Q: A proline at the start of a target helix sits in the middle of this site, and both helices of a 68-residue minibinder lean on it. The target is a DUF3305 domain-containing protein from an Alphaproteobacteria bacterium.

Target sequence: MQADAEVYLGVVVERREIDNPWEDYIWRPVMVMPGAPMDVAWKDIHEGEGWKHFLARTLPLELHKSDTEGYRENLGQPVPLVFVALRPGEEVEEEEVEPFLLTACPHEASGYMESGDVIVEGVEMPPSVAAWLVEFVEQHHVDEPFRKRKNKRHEDRDQGSRPRGRFGGGVPS

Starting binder: ESEEAKEGREFVEEAIANARKFAEKVRKVLGKGSKEEKKELRKEALEIDKKMGKQLNKLKEKVEEKNQ

Backbone model:
């Protein structure tokens, strides 16, 4: 069994020049987009003084029935987020980061934040994704609340609690 | 700041603003909205994202012309 639902989102990342003797650039995701081409392969889309935006990848945002409590928590926030995980590009100097995962579950996102070489940051959830997620949650949410436990019981592949990453200003590690 | 840089920054800012504004509607509907309210939520969401998609295509065309 795979995901219970999915949608594909283009991932836009920003490369920003910094005044730092150890690193020339900071990378962060800045948005995700429904309707992006499926065959995107690292394209410049615009730039300004000291920064560039790239449409880096189109990735699936997968939904799982086991995560509906996390999705509800997310949707209930002032600004629902799609969390984007970036890792260093290992073999290519021009692709210094690689988006590799999207999630709407804050608990799954926090699992990836434990690594020092993975950047995890939330970007604002596009309206169509939010509406879709509302439908998914209401279709699959268990109506017996005492059975829902927000815990790390299954600890499967670091999908635990929701500590925020080290973003908030693009501080390099 | 060039017009291209301003246009790109405003594109991202508009996407963020749309998402933030829409979040209020989500909270009103989640767990308590009528079938009609959810249907209208979905319809509005698709129109907003369609508009953003058109703007992205416009930006991509400008980048392709510049790279020629």
């Amino acid at each position: 069994m795979q995901a219970d639902a999915e949608v594909y989102l283009g991932v836009v990342v920003e490369r920003r020049e910094i005044d730092n003797p150890w690193e020339d650039y900071i990378w962060r995701p800045v948005m995700v987009m429904p309707g992006a081409p499926m065959d995107v392969a690292w394209k410049d889309i615009h730039e300004g003084e000291g920064w560039k935006h790239f449409l880096a990848r189109t990735l699936p945002l997968e939904l799982h029935k086991s995560d509906t409590e996390g999705y509800r928590e997310n949707l209930g926030q002032p600004v629902p987020l799609v969390f984007v995980a970036l890792r260093p590009g290992e073999e290519v100097e021009e692709e210094e980061v690689e988006p590799f995962l999207l999630t709407a579950c804050p608990h799954e996102a926090s699992g990836y934040m434990e690594s020092g070489d993975v950047i995890v940051e939330g970007v604002e959830m596009p309206p169509s994704v939010a509406a879709w997620l509302v439908e998914f949650v209401e279709q699959h949410h268990v109506d017996e609340p005492f059975r829902k436990r927000k815990n790390k019981r299954h600890e499967d592949r670091d999908q635990g609690s929701r500590p925020r990453g080290r973003f908030g200003g693009g501080v390099p590690s | 700041e060039s017009e291209e840089a301003k246009e790109g920054r405003e594109f991202v800012e508009e996407a963020i603003a749309n998402a933030r504004k829409f979040a209020e509607k989500v909270r009103k509907v989640l767990g308590k909205g009528s079938k009609e309210e959810k249907k209208e939520l979905r319809k509005e969401a698709l129109e907003i994202d369609k508009k953003m998609g058109k703007q992205l295509n416009k930006l991509k065309e400008k980048v392709e012309e510049k790279n020629q």

How are replacements judged?

A: Every structure and every effect on binding is computed, with nothing measured. Each variant is compared with the baseline, the best design so far.

Q: What does I16L+A19F+F22Y+A23S do? Binder Ile16 and Ala19 touch target Glu124, Phe22 meets that proline, Pro127, and Ala130, and Ala23 meets Pro80.

A: Predicted affinity is far lower, and the binder has no reliable placement. A ring at position 19 may crowd the interface, though no replacement is isolated.

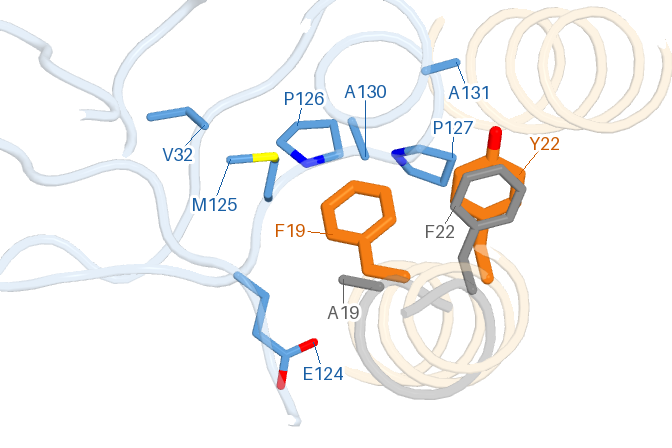
A19F+F22Y near target Glu124, Pro127 and Ala130, with old side chains gray, new ones orange and target residues blue. Dashes in these pictures mark polar contacts in a single prediction; a bond that most other predictions lack is treated as absent in the text.

Q: And A19V+R27I+K60R+K66S? Binder Ala19 touches target Glu124, Arg27 hydrogen-bonds to the backbone of Gln77 and Pro78, and the lysines graze Pro37 and Glu47.

A: It scores far below the baseline. No dependable pose emerges, so crowding at 19 and losing the arginine's bonds are only possible causes.

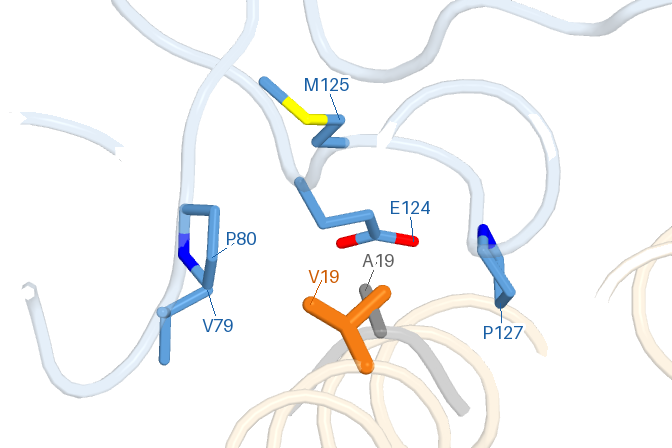
A19V beside target Pro80, Glu124 and Pro127.

Q: V29A+L41F+A45I+L59I changes a light contact with target Glu138 and firmer ones with Ala131, Pro127, Ser128 and His46. What follows?

A: This is predicted to be very harmful, and the docking becomes uncertain. Larger side chains at 41 and 45 may not fit against the target helix.

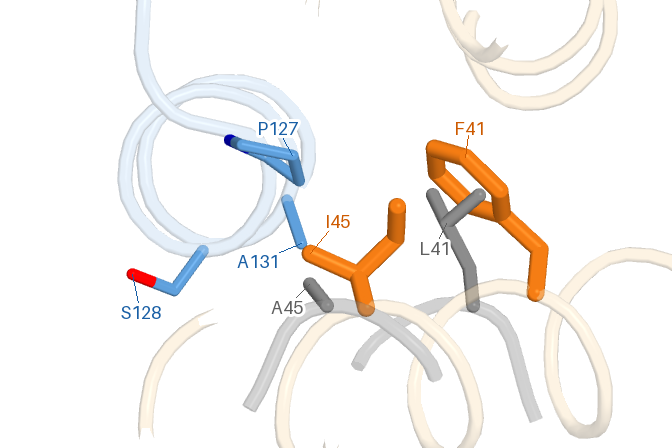
L41F+A45I facing target Pro127, Ser128 and Ala131.

Q: What about K60M, where the lysine only brushes target Pro37?

A: It is predicted to be helpful and becomes the baseline. Binder Met60 rests against target Lys43 and Leu55, probably because a flexible, nonpolar chain suits leucine and the hydrocarbon stem of lysine.

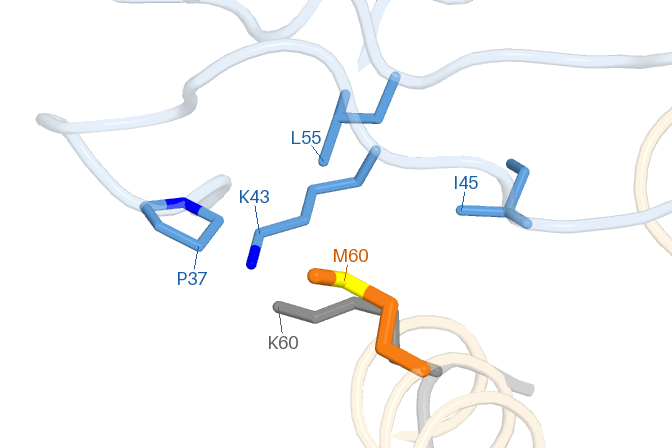
K60M among target Pro37, Lys43, Ile45 and Leu55.

Q: How does E4I+A15E+N18M+L46I fare? Binder Glu4 touches target His46 and bonds to Glu47's backbone, Ala15 meets Met31, and the others skim Pro127 and Ser128.

A: Predicted affinity is much lower. Binder Ile4 loses the hydrogen bond, Ile46 has no lasting contact, and Glu15 lies against target Met31 and Met33. Placing a charge on that greasy patch is plausibly costly.

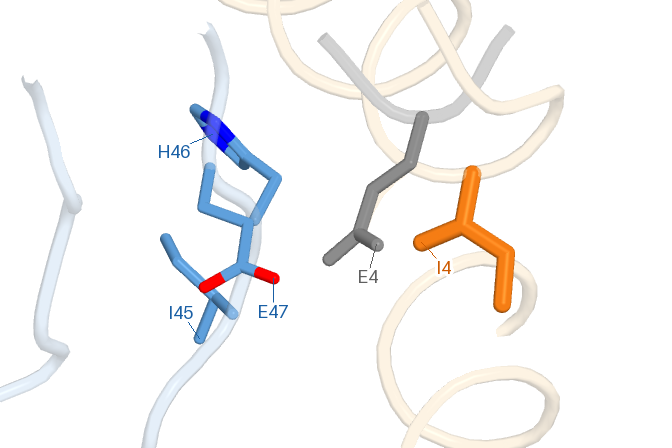
E4I near target Ile45, His46 and Glu47.

Q: Binder Ala5 lightly touches target Glu47, Gly48 and Trp51. What happens with A5L?

A: It scores below the baseline. The leucine settles on target Gly48, but binder Glu4 and Phe11 lose contact with target His46, suggesting that the bulk displaces this end of the helix.

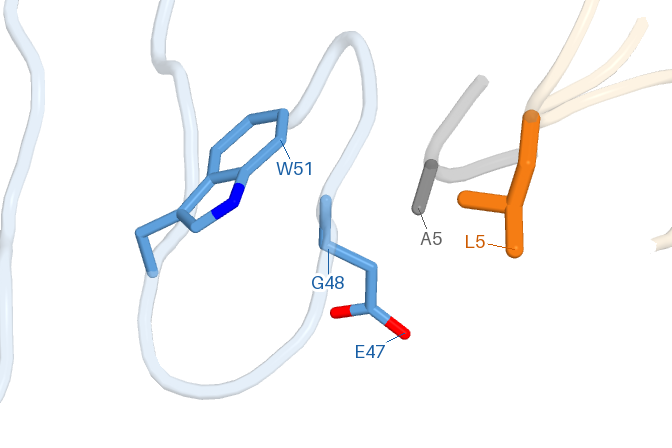
A5L beside target Glu47, Gly48 and Trp51.

Q: And F11E+R20D+L30F+M60L? Binder Phe11 covers target Met31, Met33 and His46, Arg20 pairs with Glu124, Leu30 meets Leu75 and Val134, and Met60 meets Lys43 and Leu55.

A: The set is predicted to be very harmful, with no trustworthy pose. Likely liabilities are an acid facing the target's methionines and another facing its Glu124.

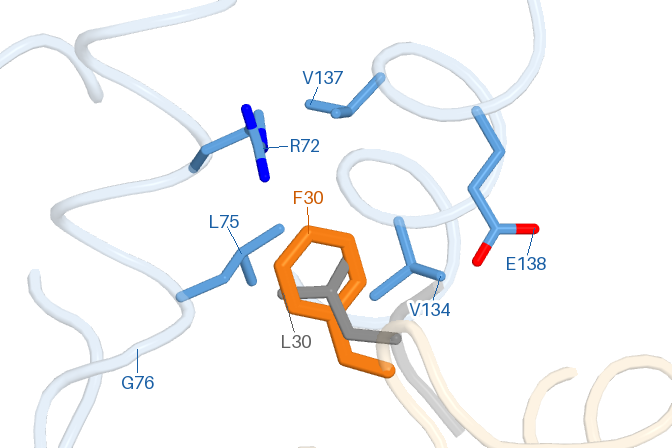
L30F near target Leu75, Val134 and Val137.

Q: In E7Q+V12I+F22L+K38E, binder Glu7 grazes target His46, Val12 meets Val30 and Met31, Phe22 meets Pro127, and Lys38 pairs with Glu138. What is the effect?

A: Predicted affinity is about unchanged, so the baseline stays. Binder Ile12 and Leu22 keep nonpolar contacts, while Glu38 faces a like charge and Arg20 loses its salt bridge. Those charge pairs may be dispensable, or other changes may compensate.

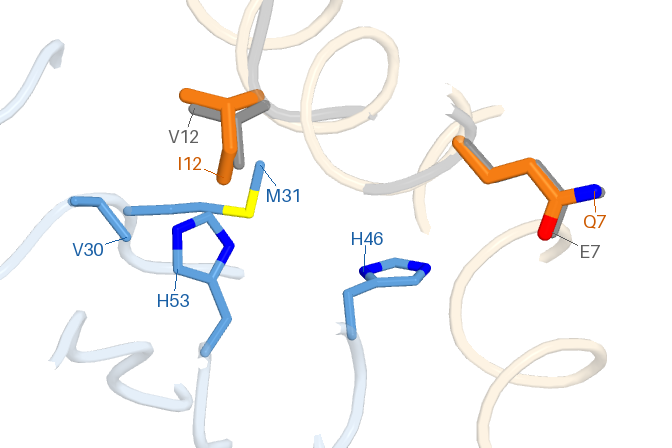
E7Q+V12I with target Val30, Met31, His46 and His53.

Q: What of L30Y alone, in the binder loop touching target Leu75 and Val134?

A: It is predicted to be harmless, but brings no gain and is not kept. Tyrosine also reaches target Val137 and Glu138, perhaps offset by contacts lost at binder Ala23, Val26 and Arg27.

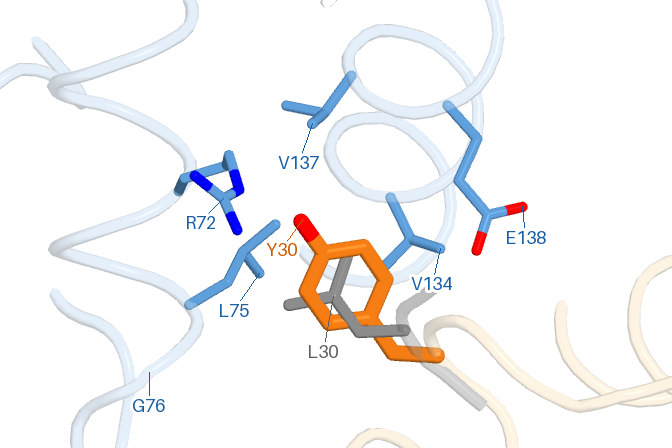
L30Y among target Leu75, Val134, Val137 and Glu138.

Q: How about V12L+K38R+A45G+V63A? Binder Val12 touches target Val30 and Met31, Lys38 pairs with Glu138, Ala45 meets Pro127 and Ser128, and Val63 meets Ile45.

A: It scores above the baseline, and all four replacements carry forward. Binder Arg38 lies along target Val134 and Glu138 and forms a salt bridge with Glu135. Leu12 keeps the same partners, Gly45 makes only faint contact, and Ala63 adds target Asp44. Arginine's reach and a closer fit from smaller residues could both contribute, but the credit cannot be divided.

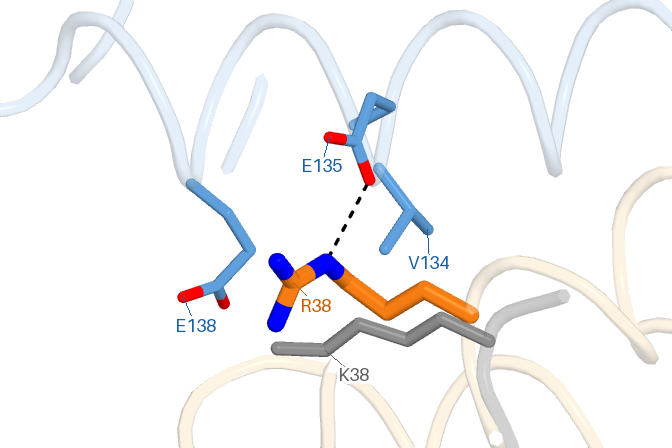
K38R beside target Val134, Glu135 and Glu138.

Q: A15M+R38L+G45Y+L59D replaces that arginine and glycine, plus binder Ala15, near target Met31, and Leu59, on Ile45. What results?

A: Predicted affinity is lower. Binder Leu38 retains only target Val134, while Met15 reaches Met33, Tyr45 meets Pro127 and Asp59 hydrogen-bonds to His46. These additions apparently fail to repay what the arginine and leucine provide.

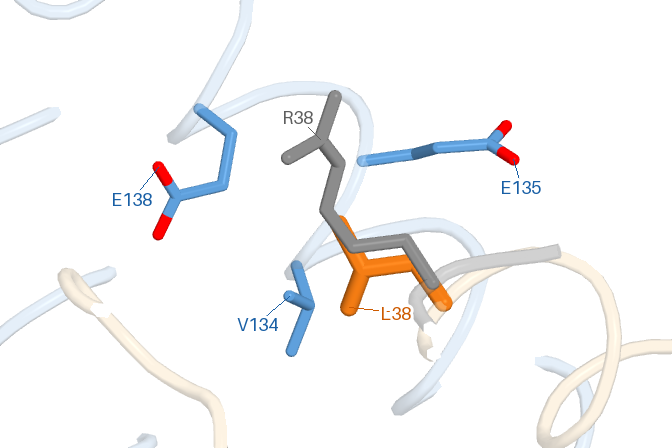
R38L beside target Val134, Glu135 and Glu138.

Q: And F11M+A23L+L30R+R38F? The old residues touch, in order, target Met31, Pro80, Leu75 with Val134, and the helix around Glu135.

A: This variant scores far below the baseline. Binder Met11 makes no stable contact, Leu23 only skims the surface, Arg30 loses target Val134, and Phe38 cannot form a salt bridge. Poorer packing at several sites probably adds up.

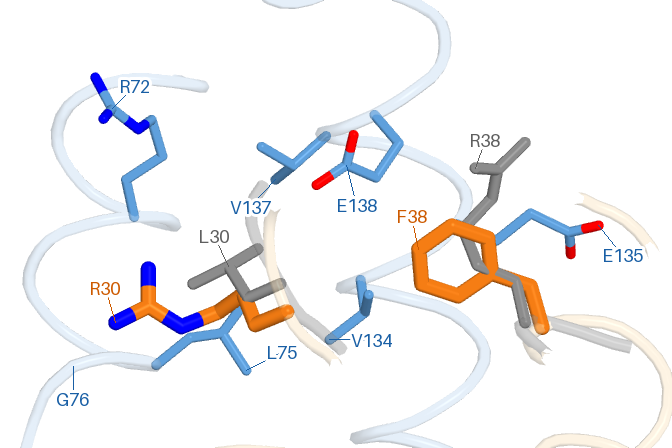
L30R+R38F near target Leu75, Val134, Glu135 and Glu138.

Q: Binder Lys66 forms a salt bridge with target Glu47. Does K66R matter?

A: It scores level with the baseline and is not adopted. Arginine hydrogen-bonds to the backbone of target Ile45 instead, seemingly an even trade.

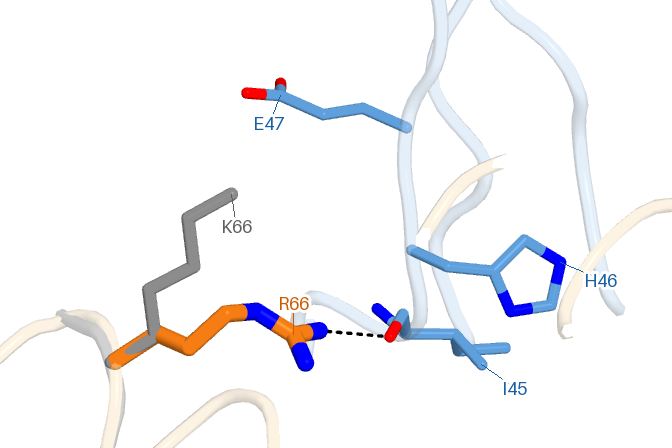
K66R near target Ile45, His46 and Glu47.

Q: What about A5V+G8A+A19H+A63V? Binder Ala5 and Gly8 graze the target strand around Glu47, Ala19 touches Glu124, and Ala63 touches Asp44 and Ile45.

A: It is predicted to be very harmful. Binder His19 adds target Pro126 and Pro127, but Glu4 loses its hydrogen bond and Leu12 leaves target Val30. Enlarging small residues along the first helix may prevent it from seating properly.

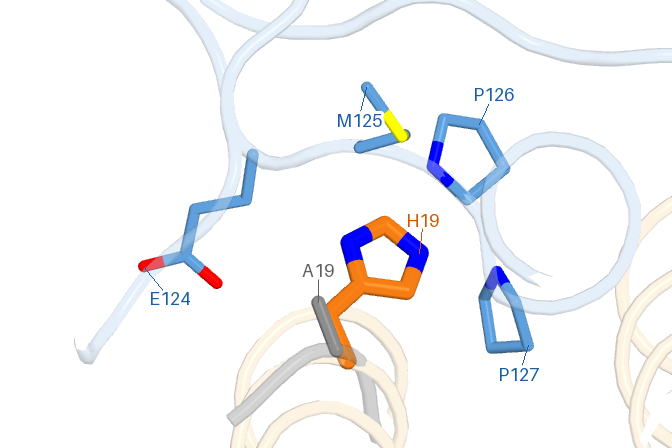
A19H beside target Glu124, Pro126 and Pro127.

Q: I16L+A23Y+R27S+L30N alters contacts with target Glu124, Pro80, the backbone from Gly76 to Pro78, and Leu75 with Val134. How does it compare?

A: It scores below the baseline. Binder Tyr23 gains a hydrogen bond to the backbone of target Met125, but Ser27 falls out of contact. Losing the arginine's bonds and putting polar Asn30 on a nonpolar patch may outweigh that gain.

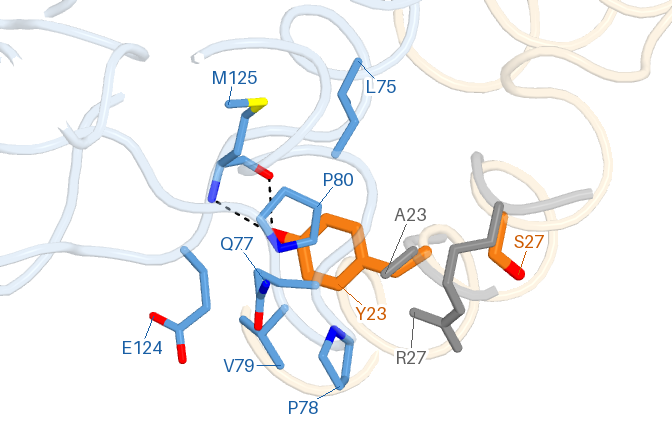
A23Y+R27S near target Gln77, Pro78, Pro80 and Met125.

Q: Binder Arg42 rests on target Ala131. What does R42V do?

A: Predicted affinity hardly moves, and the baseline stands. Valine touches the same alanine, so the charge seems unnecessary here.

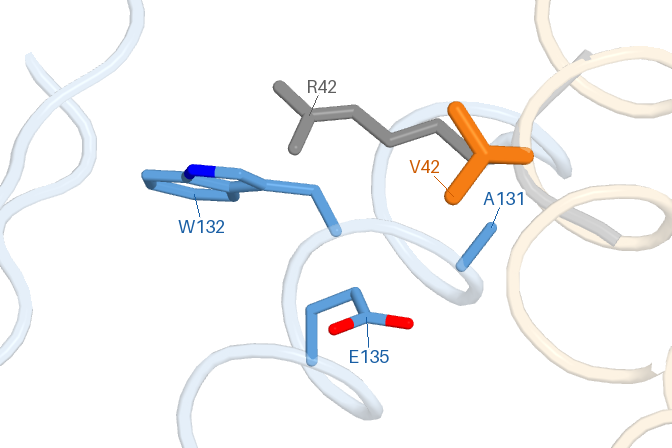
R42V beside target Ala131, Trp132 and Glu135.

Q: And A5V+R38I+M52F+A63V? Binder Ala5 brushes target Gly48, Arg38 pairs with Glu135, Met52 meets Met33, and Ala63 meets Asp44 and Ile45.

A: The combination is predicted to be harmful. Binder Ile38 loses the salt bridge, though Arg42 takes it up, and Phe52 scarcely reaches target Met33. Binder Val5 presses on target Gly48 while Glu4 loses its contacts, which resembles A5L and suggests similar crowding.

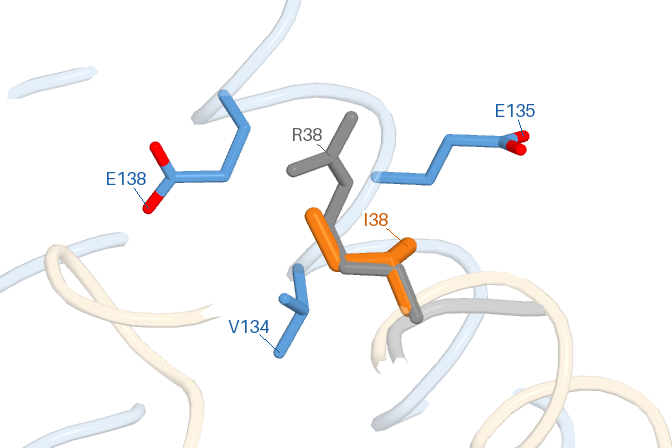
R38I beside target Val134, Glu135 and Glu138.

Q: Which design comes out best overall?

A: The one carrying V12L+K38R+A45G+K60M+V63A. Its predicted affinity is far higher than the starting binder's, and its interface is modelled with confidence.

Final binder: ESEEAKEGREFLEEAIANARKFAEKVRKVLGKGSKEERKELRKEGLEIDKKMGKQLNKLMEKAEEKNQ

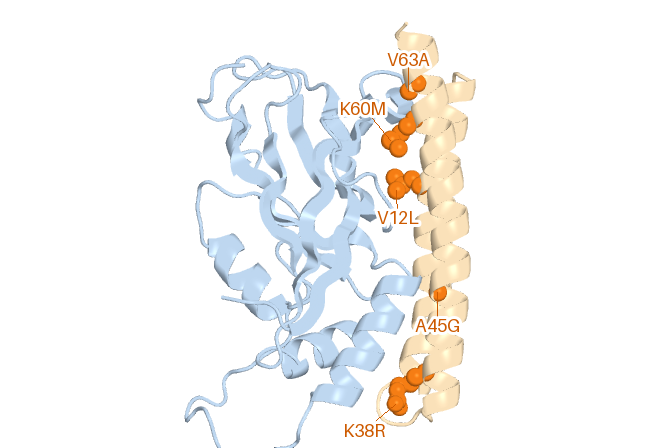
The final complex, with the target pale blue, the binder pale orange and side chains that differ from the start as orange spheres.

Q: What does this target want from a binder?

A: The predictions favor nonpolar side chains over the target's strands: binder Phe11 and Leu12 on Met31, Met52 and Leu56 on Met33, and Met60 on Lys43 and Leu55. Only K60M is predicted to help in isolation. Binder Phe22 covers target Pro127, and position 30 suits leucine or tyrosine against target Leu75 and Val134.

Around that packing, the favored design keeps polar links: binder Glu4 and Arg27 to the target backbone, Asp49 to target Ser128, and Arg38 to target Glu135. Asp49 is never varied, so its role rests on contacts alone. Binder positions 42 and 66 each tolerate the replacement tried.

The predictions also favor small residues at binder positions 5, 19, 23 and 45, and disfavor acids at 11 and 15, facing the target's methionines. Apart from position 5, those cautions come from combined replacements and are less certain.